# A nanobody on the helical surface of a Corynebacterium globin

The nanobody in this study covered a helical surface of a globin from Corynebacterium. Much of that surface was polar, with glutamates, arginines and asparagines interspersed among methionine, tyrosine and aliphatic side chains. All structures and outcomes described here were computed predictions, not laboratory measurements.

Target sequence: MYEALGGDAFFRRLVSGFYQQVRKDDLIGPMYPEDDWDGAEDRLRWFLAQYWGGPTTYNEQRGAPMLRRRHLPYPIGMAEAERWLELMNRSLDQFTAEELNEEQRGALVNHMERVAYMTINQPGEHPGMPTKRNLL

Starting nanobody: EVQLQESGGGLVQAGGSLRLSCAASGSSISDRFAGWYRQAPGKQREVVAVILEDGEPFYVDSVKGRFTISRDNAKNTVYLQMNSLKPEDTAVYYCNVRNKSRFNEREWGKGTLVTVSS

This is the structural model for those sequences.
Amino acid sequence: MYEALGGDAFFRRLVSGFYQQVRKDDLIGPMYPEDDWDGAEDRLRWFLAQYWGGPTTYNEQRGAPMLRRRHLPYPIGMAEAERWLELMNRSLDQFTAEELNEEQRGALVNHMERVAYMTINQPGEHPGMPTKRNLL
Amino acid sequence: EVQLQESGGGLVQAGGSLRLSCAASGSSISDRFAGWYRQAPGKQREVVAVILEDGEPFYVDSVKGRFTISRDNAKNTVYLQMNSLKPEDTAVYYCNVRNKSRFNEREWGKGTLVTVSS
């Protein structure tokens, strides 16, 4: 899937388009640390790329994430997850049908929707969702 | 193309229970994410619960422990069991299914009114 979508370039476009909207969003934008926008983009890009068969950068960088799991879950509910998914869906709209066919889009949406809802039931760190900046 | 019809709404005393049903016709919803949303007077429609195609449920905090979303794929139907109802649960309840590739494209039922008296 990773290579079929165009590899790193695809995920950079997707994640960049997403975070351009998140920065301006009144609900989830304030939940992100002001000094971590580039980090948030990198982590979400690495997470999605690895899931779809790309580089294992997320796991390699996540060698430190165990230090970030020691505290209270970040306060995210259904409204925040729904908004996150809405903004991701708008970023997916930037791609033409030739760049991203309906089957590929459906696979991406199913994965991201499942992950967003799992964050609600399993409070704690999730790439691309708002998190407390932990001094880990 | 799917048609969704809710039923089971009505007037109930605080502390009571209702079971909403959402019958789908026209096509199978067994591979779709489905959900219950509600709209109170003068407020925006908000998510209450979502159920994934494999039956895994998710809830807004205000209903956790009181509401149960479920699905019966053989009947092409989604349910919302609402227990310990409160006056703030008063709303029109809508079921929906999500388009398989576009989160913002949903097919909605016509809604069923739930009124919880104090």
């Amino acid at each position: 899937m990773y290579e079929a979508l165009g590899g790193d370039a695809f995920f950079r476009r997707l994640v960049s388009g997403f975070y351009q909207q998140v920065r301006k969003d009144d609900l989830i934008g304030p939940m992100y640390p002001e000094d971590d926008w580039d980090g948030a983009e990198d982590r979400l890009r690495w997470f999605l790329a690895q899931y779809w068969g790309g580089p294992t950068t997320y796991n390699e960088q996540r060698g430190a994430p165990m230090l970030r799991r020691r505290h209270l879950p970040y306060p995210i509910g259904m409204a925040e997850a729904e908004r996150w998914l809405e903004l991701m869906n708008r970023s997916l709209d930037q791609f033409t049908a030739e760049e991203l066919n309906e089957e590929q889009r459906g696979a991406l949406v199913n994965h991201m929707e499942r992950v967003a809802y799992m964050t609600i039931n399993q409070p704690g760190e999730h790439p691309g969702m708002p998190t407390k900046r932990n001094l880990l | 193309e799917v048609q969704l019809q809710e039923s089971g709404g009505g007037l109930v005393q605080a502390g009571g229970s209702l079971r909403l049903s959402c019958a789908a016709s026209g096509s199978s919803i067994s591979d779709r994410f489905a959900g219950w949303y509600r709209q109170a007077p003068g407020k925006q429609r908000e998510v209450v619960a979502v159920i994934l195609e494999d039956g895994e449920p998710f809830y807004v905090d205000s209903v956790k422990g009181r509401f149960t979303i479920s699905r019966d794929n053989a009947k092409n139907t989604v349910y919302l069991q609402m227990n310990s109802l409160k006056p703030e649960d008063t709303a029109v309840y809508y079921c929906n299914v999500r388009n398989k590739s576009r989160f913002n494209e949903r097919e909605w039922g016509k809604g069923t009114l739930v009124t919880v008296s104090s």

Residues are numbered sequentially along each chain, not by an antibody scheme. In the starting model, the binder's CDR2 and nearby framework covered target M78, E82, R114 and Y117. CDR1 touched target E113, and CDR3 reached across target N89, D93, E102 and R105. Each trial applied one or more replacements to the best design so far, called the reference, and was compared with it.

## CDR3 and the charged residues of CDR2

In trial 1, predicted binding by the N104Y variant trailed that of the reference. The CDR3 asparagine had formed a hydrogen bond to target N89, whereas tyrosine only rested against it. Binder S101 also lost its contacts with target E102 and R105, suggesting that the larger ring disturbed the loop.

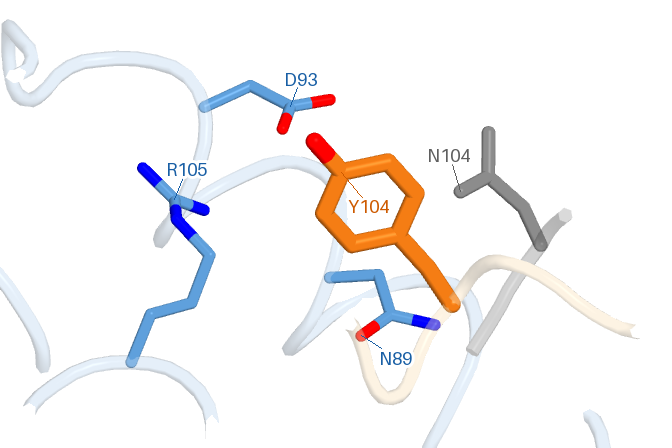
N104Y near target N89, D93 and R105, with the old side chain gray, the new one orange and target residues blue. Only one of the repeated predictions is pictured each time, with dashes for its possible hydrogen bonds; only those that persist from model to model count as bonds in the text.

Trial 2, N104G, seemed to hurt modelled binding. Glycine made no lasting contact with the target, and binder R102 lost its salt bridge to target E102. Both a larger and a smaller residue had now fared worse, so the polar amide of asparagine was probably useful here.

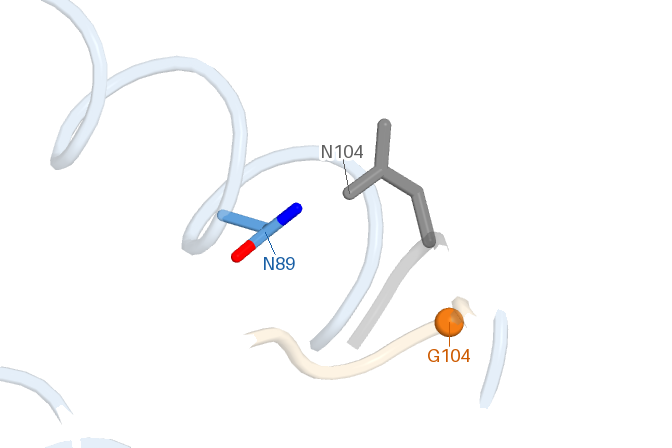
N104G beside target N89.

Following D54W in trial 3, the complex showed greatly impaired predicted binding. The CDR2 aspartate had formed a salt bridge with target R114. The variant could not be placed reliably on the target, so the effect of removing the charge could not be separated from that of adding a bulky indole.

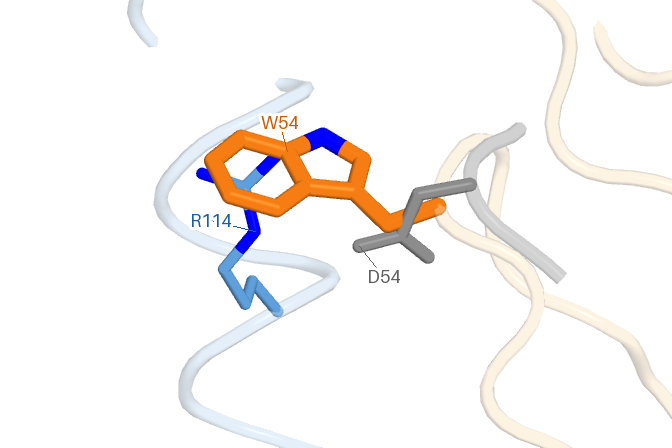
D54W beside target R114.

With E53R/R98K/S101Y in trial 4, the binder's predicted hold loosened. In CDR2, position 53 exchanged a salt bridge with target R114 for one with E113 and leaned on N110. In CDR3, K98 kept the bridge to target E113 but lost the hydrogen bond to N110, while Y101 replaced hydrogen bonds to target E102 and R105 with packing against E102. Binder R102 also lost its bridge to target E102. No single replacement could be blamed.

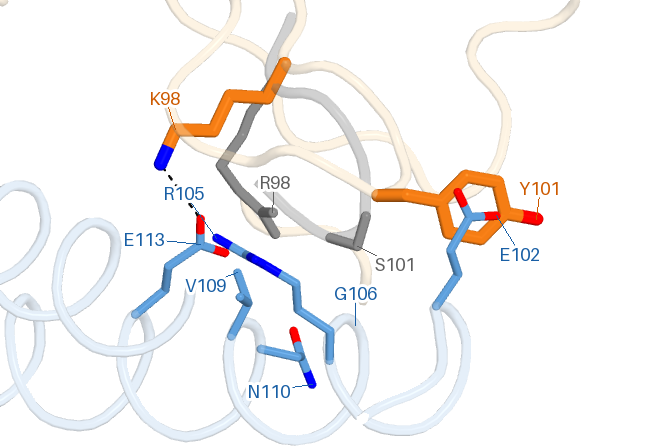
S101Y and R98K among target E102, R105, G106, V109, N110 and E113.

Swapping in R98K alone, in trial 5, was predicted to leave a much weaker binder. Lysine still lay against target E113 and paired with its charge, but the hydrogen bond to target N110 disappeared, and binder F103 lost contact with target E82. In this setting, arginine's branched guanidinium group apparently served neighboring partners better than a single amino group could.

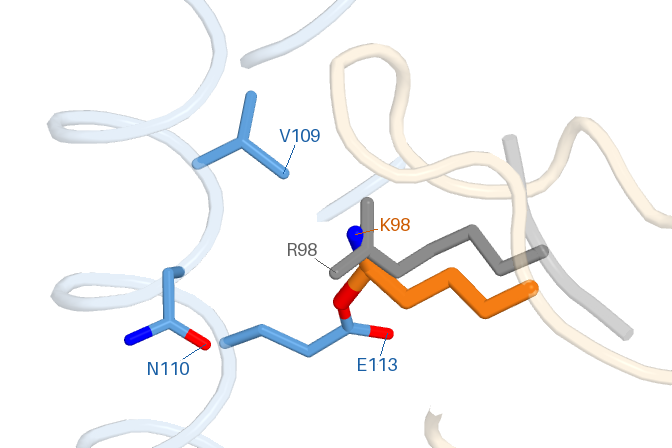
R98K near target V109, N110 and E113.

## Aliphatic and aromatic contacts of the three loops

In trial 6, computed binding by the L52V variant fell below that of the reference, which was still the starting design. Valine, like the CDR2 leucine it replaced, lay against target R114, but binder F58 lost contact with target M78. The shorter, beta-branched side chain may have altered how the loop was seated.

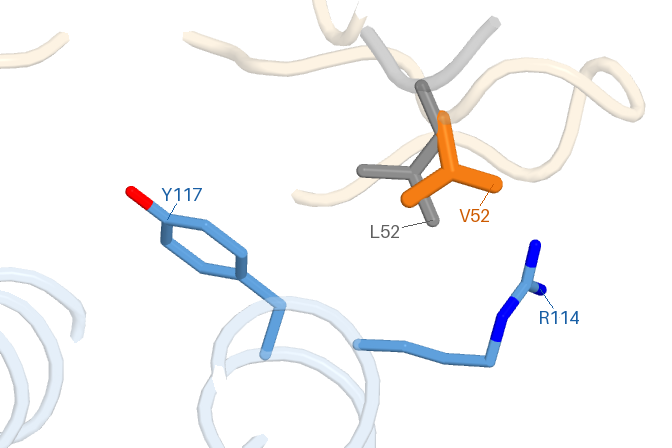
L52V near target R114 and Y117.

Trial 7, F103L, appeared to weaken predicted binding. This CDR3 position kept its backbone hydrogen bond to target N89 and its packing against L85, N89 and E113, but exchanged target E82 for V109. Binder V47 also lost touch with target E82. A flat aromatic ring seemed to fill this site better than a branched aliphatic group.

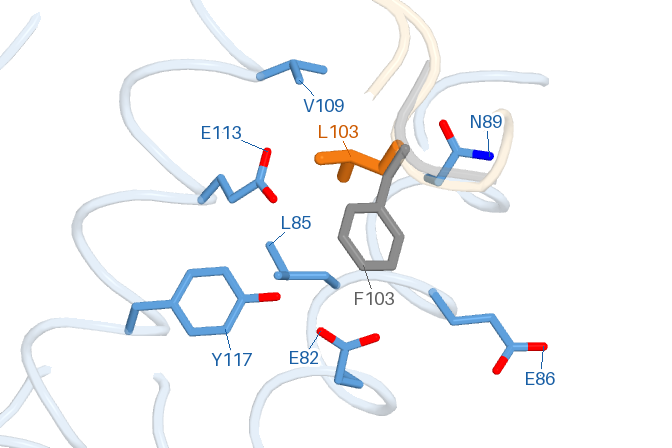
F103L among target E82, L85, E86, N89, V109, E113 and Y117.

Following L52I in trial 8, the modelled complex showed impaired binding. Leucine had packed against target R114, whereas isoleucine only grazed R114 and M118, although binder F33 gained contact with target Y117. Together with the valine result, this suggested that branching close to the backbone suited position 52 poorly, even at equal volume.

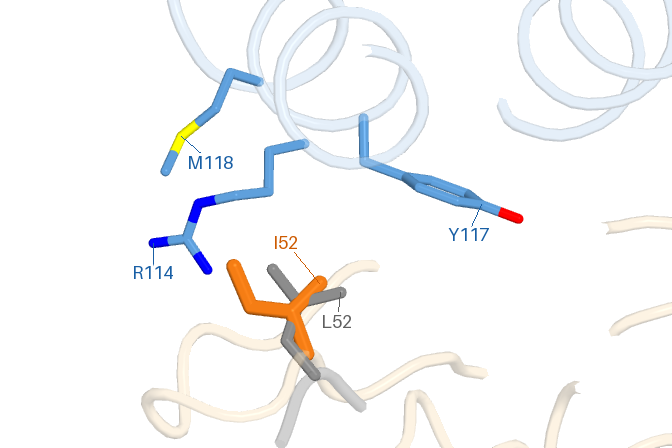
L52I near target R114, Y117 and M118.

With F33L in trial 9, the predicted hold on the target tightened, and the variant became the reference. The CDR1 leucine retained contact with target E113 and added Y117. Binder L52 gained target E113 and binder R98 gained target V109, while binder F58 lost target M78. The smaller side chain may have let its neighbors settle more closely. Reaching target Y117 was unlikely to be the whole explanation, since phenylalanine had also done so in trials 4 and 8.

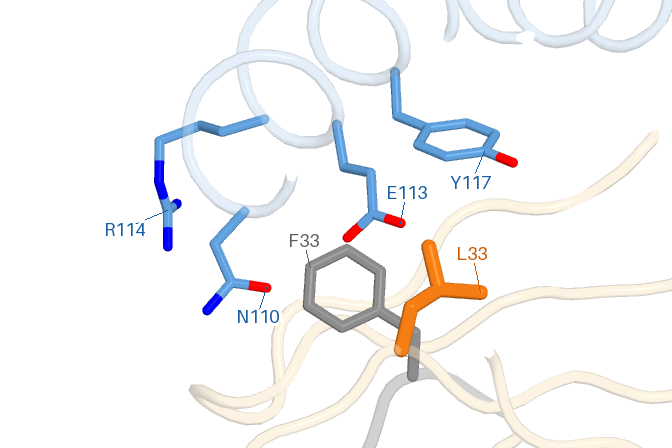
F33L near target N110, E113, R114 and Y117.

## The tip of CDR3

Swapping in S101D in trial 10 was expected to leave a far weaker binder. Serine had made a hydrogen bond to target E102 and a backbone hydrogen bond with R105. No dependable arrangement of the complex emerged with aspartate. A carboxylate held on so short a side chain might have been repelled by target E102, but there were no contacts to confirm this.

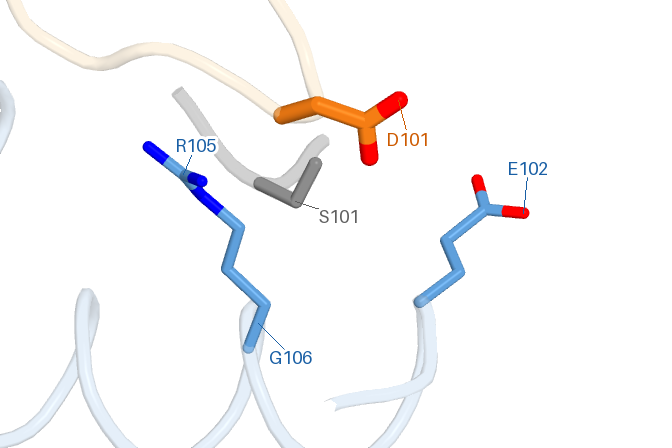
S101D near target E102, R105 and G106.

In trial 11, predicted binding by the F103Y variant surpassed that of the reference, and the replacement was carried forward. The ring kept its contacts with target L85, N89 and E113 and moved from E82 to E86, while the backbone hydrogen bond to N89 survived. Tyrosine also formed a hydrogen bond to target Y117, against which binder L52 now packed. The hydroxyl plausibly added a polar contact without sacrificing the aromatic fit.

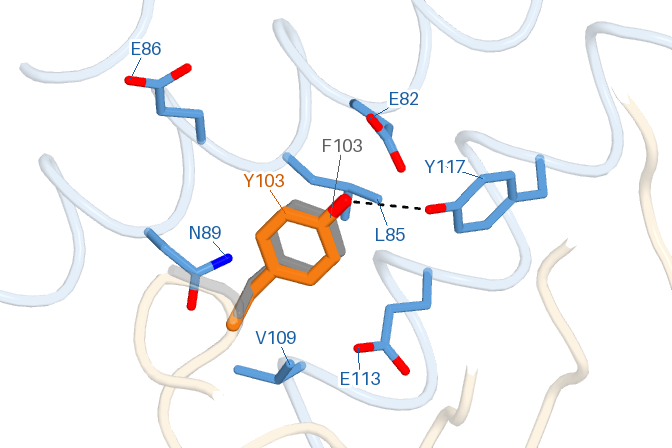
F103Y among target E82, L85, E86, N89, V109, E113 and Y117.

## CDR2 along the helix bearing target E113 and R114

Trial 12, E56I, seemed to hurt computed binding. In the reference this CDR2 glutamate only brushed target M118, and isoleucine likewise only brushed R114 and N121. Binder P57 gained a backbone hydrogen bond to target N121, but binder L52 lost target Y117 and binder S101 lost target R105. The contacts at position 56 itself did not explain the decline.

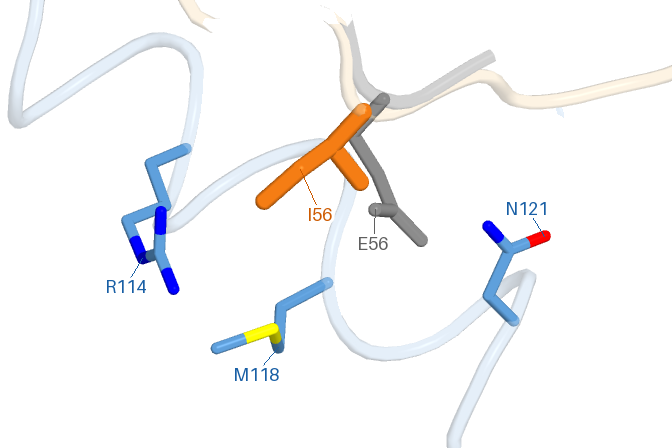
E56I near target R114, M118 and N121.

Following E53R/K100R/R106Q in trial 13, the complex showed improved predicted binding, and all three replacements entered the reference. Binder E53 had paired with target R114 but lay close to the like charge of E113. Arginine instead formed a salt bridge with E113 and still rested on target N110. In CDR3, position 100 remained marginal, skimming target G106 and now V109, and position 106 made no stable contact before or after.

Elsewhere, binder R98 gained a salt bridge to target E82, binder D54 lost its bridge to target R114, and binder L33 lost target Y117. Turning repulsion into attraction at position 53 was a reasonable explanation for the gain, but no variant isolated it.

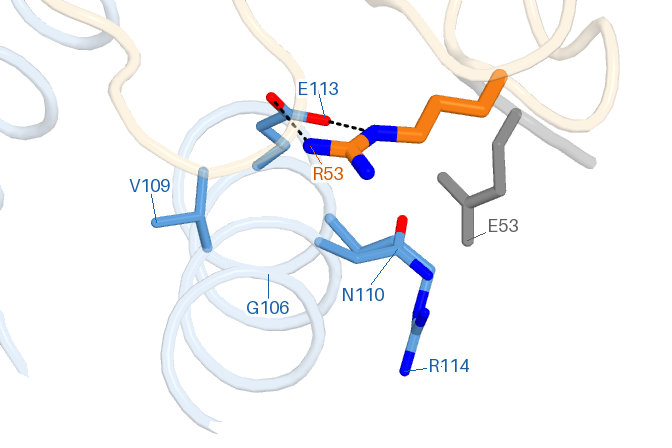
E53R near target G106, V109, N110, E113 and R114.

With R53Q in trial 14, the modelled hold was essentially unchanged, and the reference kept arginine. Glutamine gave up the salt bridge but formed hydrogen bonds to target N110 and E113, while binder D54 and E56 regained bridges to target R114. A positive charge therefore seemed dispensable when a neutral polar group could engage the same residues.

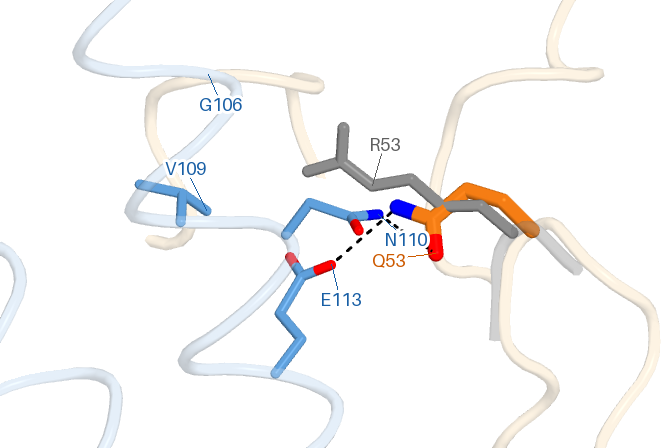
R53Q near target G106, V109, N110 and E113.

## Across the loops and toward target M78

Swapping in L33F/S101E/Y103F in trial 15 was predicted to leave an about equally good binder, and the reference stood. F33 touched target Y117 as well as E113. F103 made the same contacts as Y103, which in this reference no longer bonded to target Y117. E101 lost serine's hydrogen bond to target E102 and sat near that like charge, yet kept the backbone bond to R105 and touched G106.

Binder R98 gained a salt bridge to target E86, while binder R102 lost one to target D93. Two earlier gains had thus been reversed without net cost, which suggested either compensation or a dependence on the surrounding sequence.

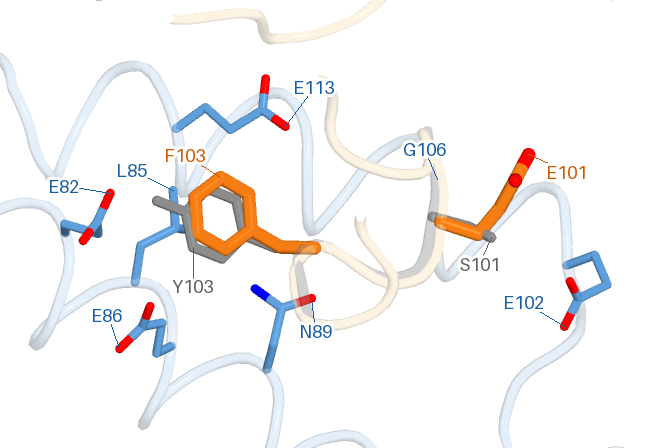
Y103F and S101E among target E82, L85, E86, N89, E102, G106 and E113.

In trial 16, predicted binding by the R53K/R98K/R100K variant resembled that of the reference, which was retained. K53 lost the salt bridge to target E113 and only grazed N110, K98 lost the bridge to target E82, and position 100 stayed peripheral. Binder L33 and Y103 regained contact with target Y117, perhaps in compensation, although the contacts did not fully explain the tolerance. R98K, very costly in trial 5, was accommodated in this combination.

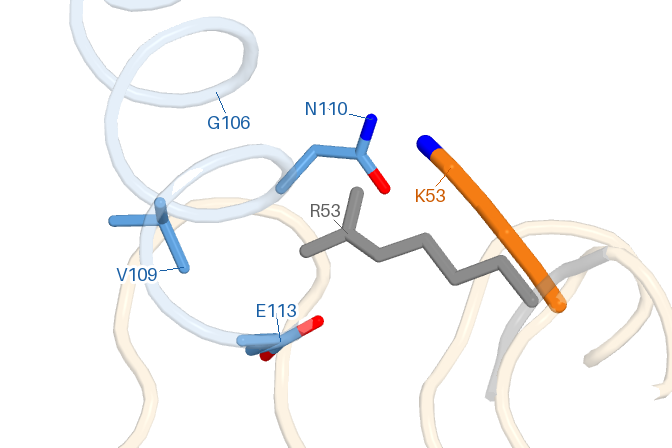
R53K near target G106, V109, N110 and E113.

Trial 17, L33R/Y59N/N104I, appeared to damage predicted binding severely. R33 gained a salt bridge to target E82 and a hydrogen bond to Y117, but binder R98 lost its own bridge to E82, possibly through competition between the arginines. Position 59 in CDR2 remained only just within reach of target M78. I104 replaced a hydrogen bond to the backbone of target E86 with packing against N89 and R90. That loss echoed trials 1 and 2, although the three replacements were not tested separately.

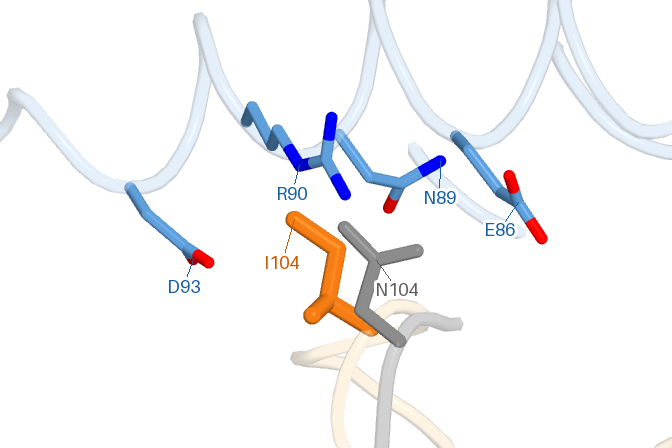
N104I near target E86, N89, R90 and D93.

Following V50W in trial 18, the complex showed greatly impaired modelled binding. The CDR2 valine had fitted against target M78 and Y117. Tryptophan additionally reached target I120 and P123, but the whole binder shifted. Framework Y37 lost its hydrogen bond and packing with target E82, and binder L33 left target E113. The indole was probably too large for the site, gaining contacts by displacing the rest of the interface.

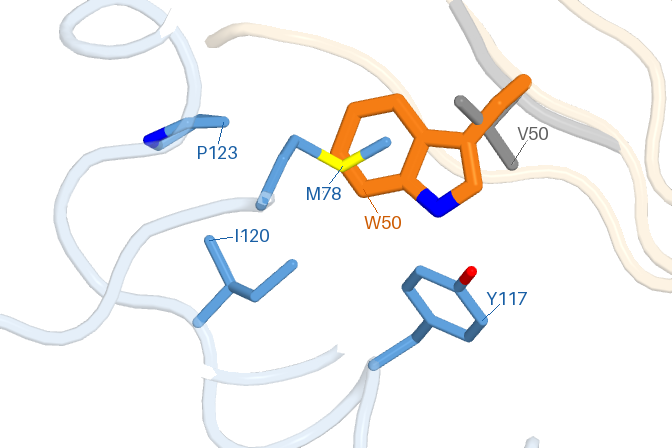
V50W near target M78, Y117, I120 and P123, with the old binder superimposed on the new pose.

## The interface as a whole

The best design was the reference established in trial 13, carrying F33L/E53R/K100R/F103Y/R106Q. Its predicted binding was far better than that of the starting nanobody, and its interface was modelled with confidence.

Final nanobody: EVQLQESGGGLVQAGGSLRLSCAASGSSISDRLAGWYRQAPGKQREVVAVILRDGEPFYVDSVKGRFTISRDNAKNTVYLQMNSLKPEDTAVYYCNVRNRSRYNEQEWGKGTLVTVSS

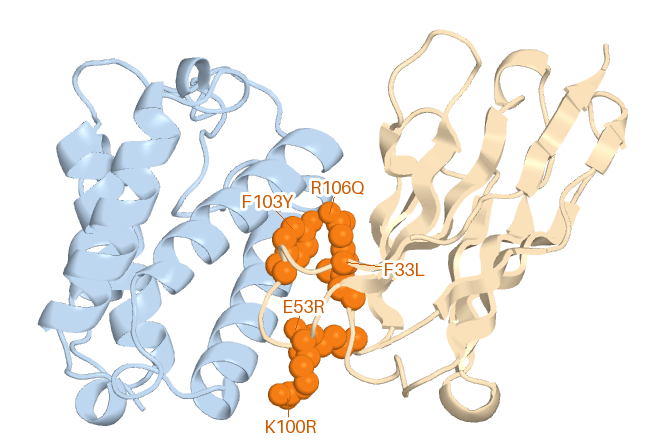
The final complex, with the target pale blue, the binder pale orange and side chains that differ from the start as orange spheres.

The predictions favored a binder that covered target M78 and Y117 with hydrophobic side chains of fitting size. Binder V47, V50 and F58 supplied this packing, while Y37 bonded to target E82. Leucine was preferred to valine or isoleucine at position 52, and it improved on phenylalanine as a single replacement at 33. Position 53, facing target N110 and E113, was served about equally by arginine and glutamine.

In CDR3, the predictions favored an aromatic ring at 103 against target L85 and N89, with tyrosine ahead in the direct comparison, and a hydrogen-bonding asparagine at 104. Serine at 101 and arginine at 98 were the safest choices, although each was replaceable in one combination, and binder R102 paired with target D93 and E102. The replacements to avoid were tryptophan at 50 or 54, beta-branched residues at 52, isoleucine at 56, aspartate at 101, leucine at 103, and those that removed the hydrogen bond at 104.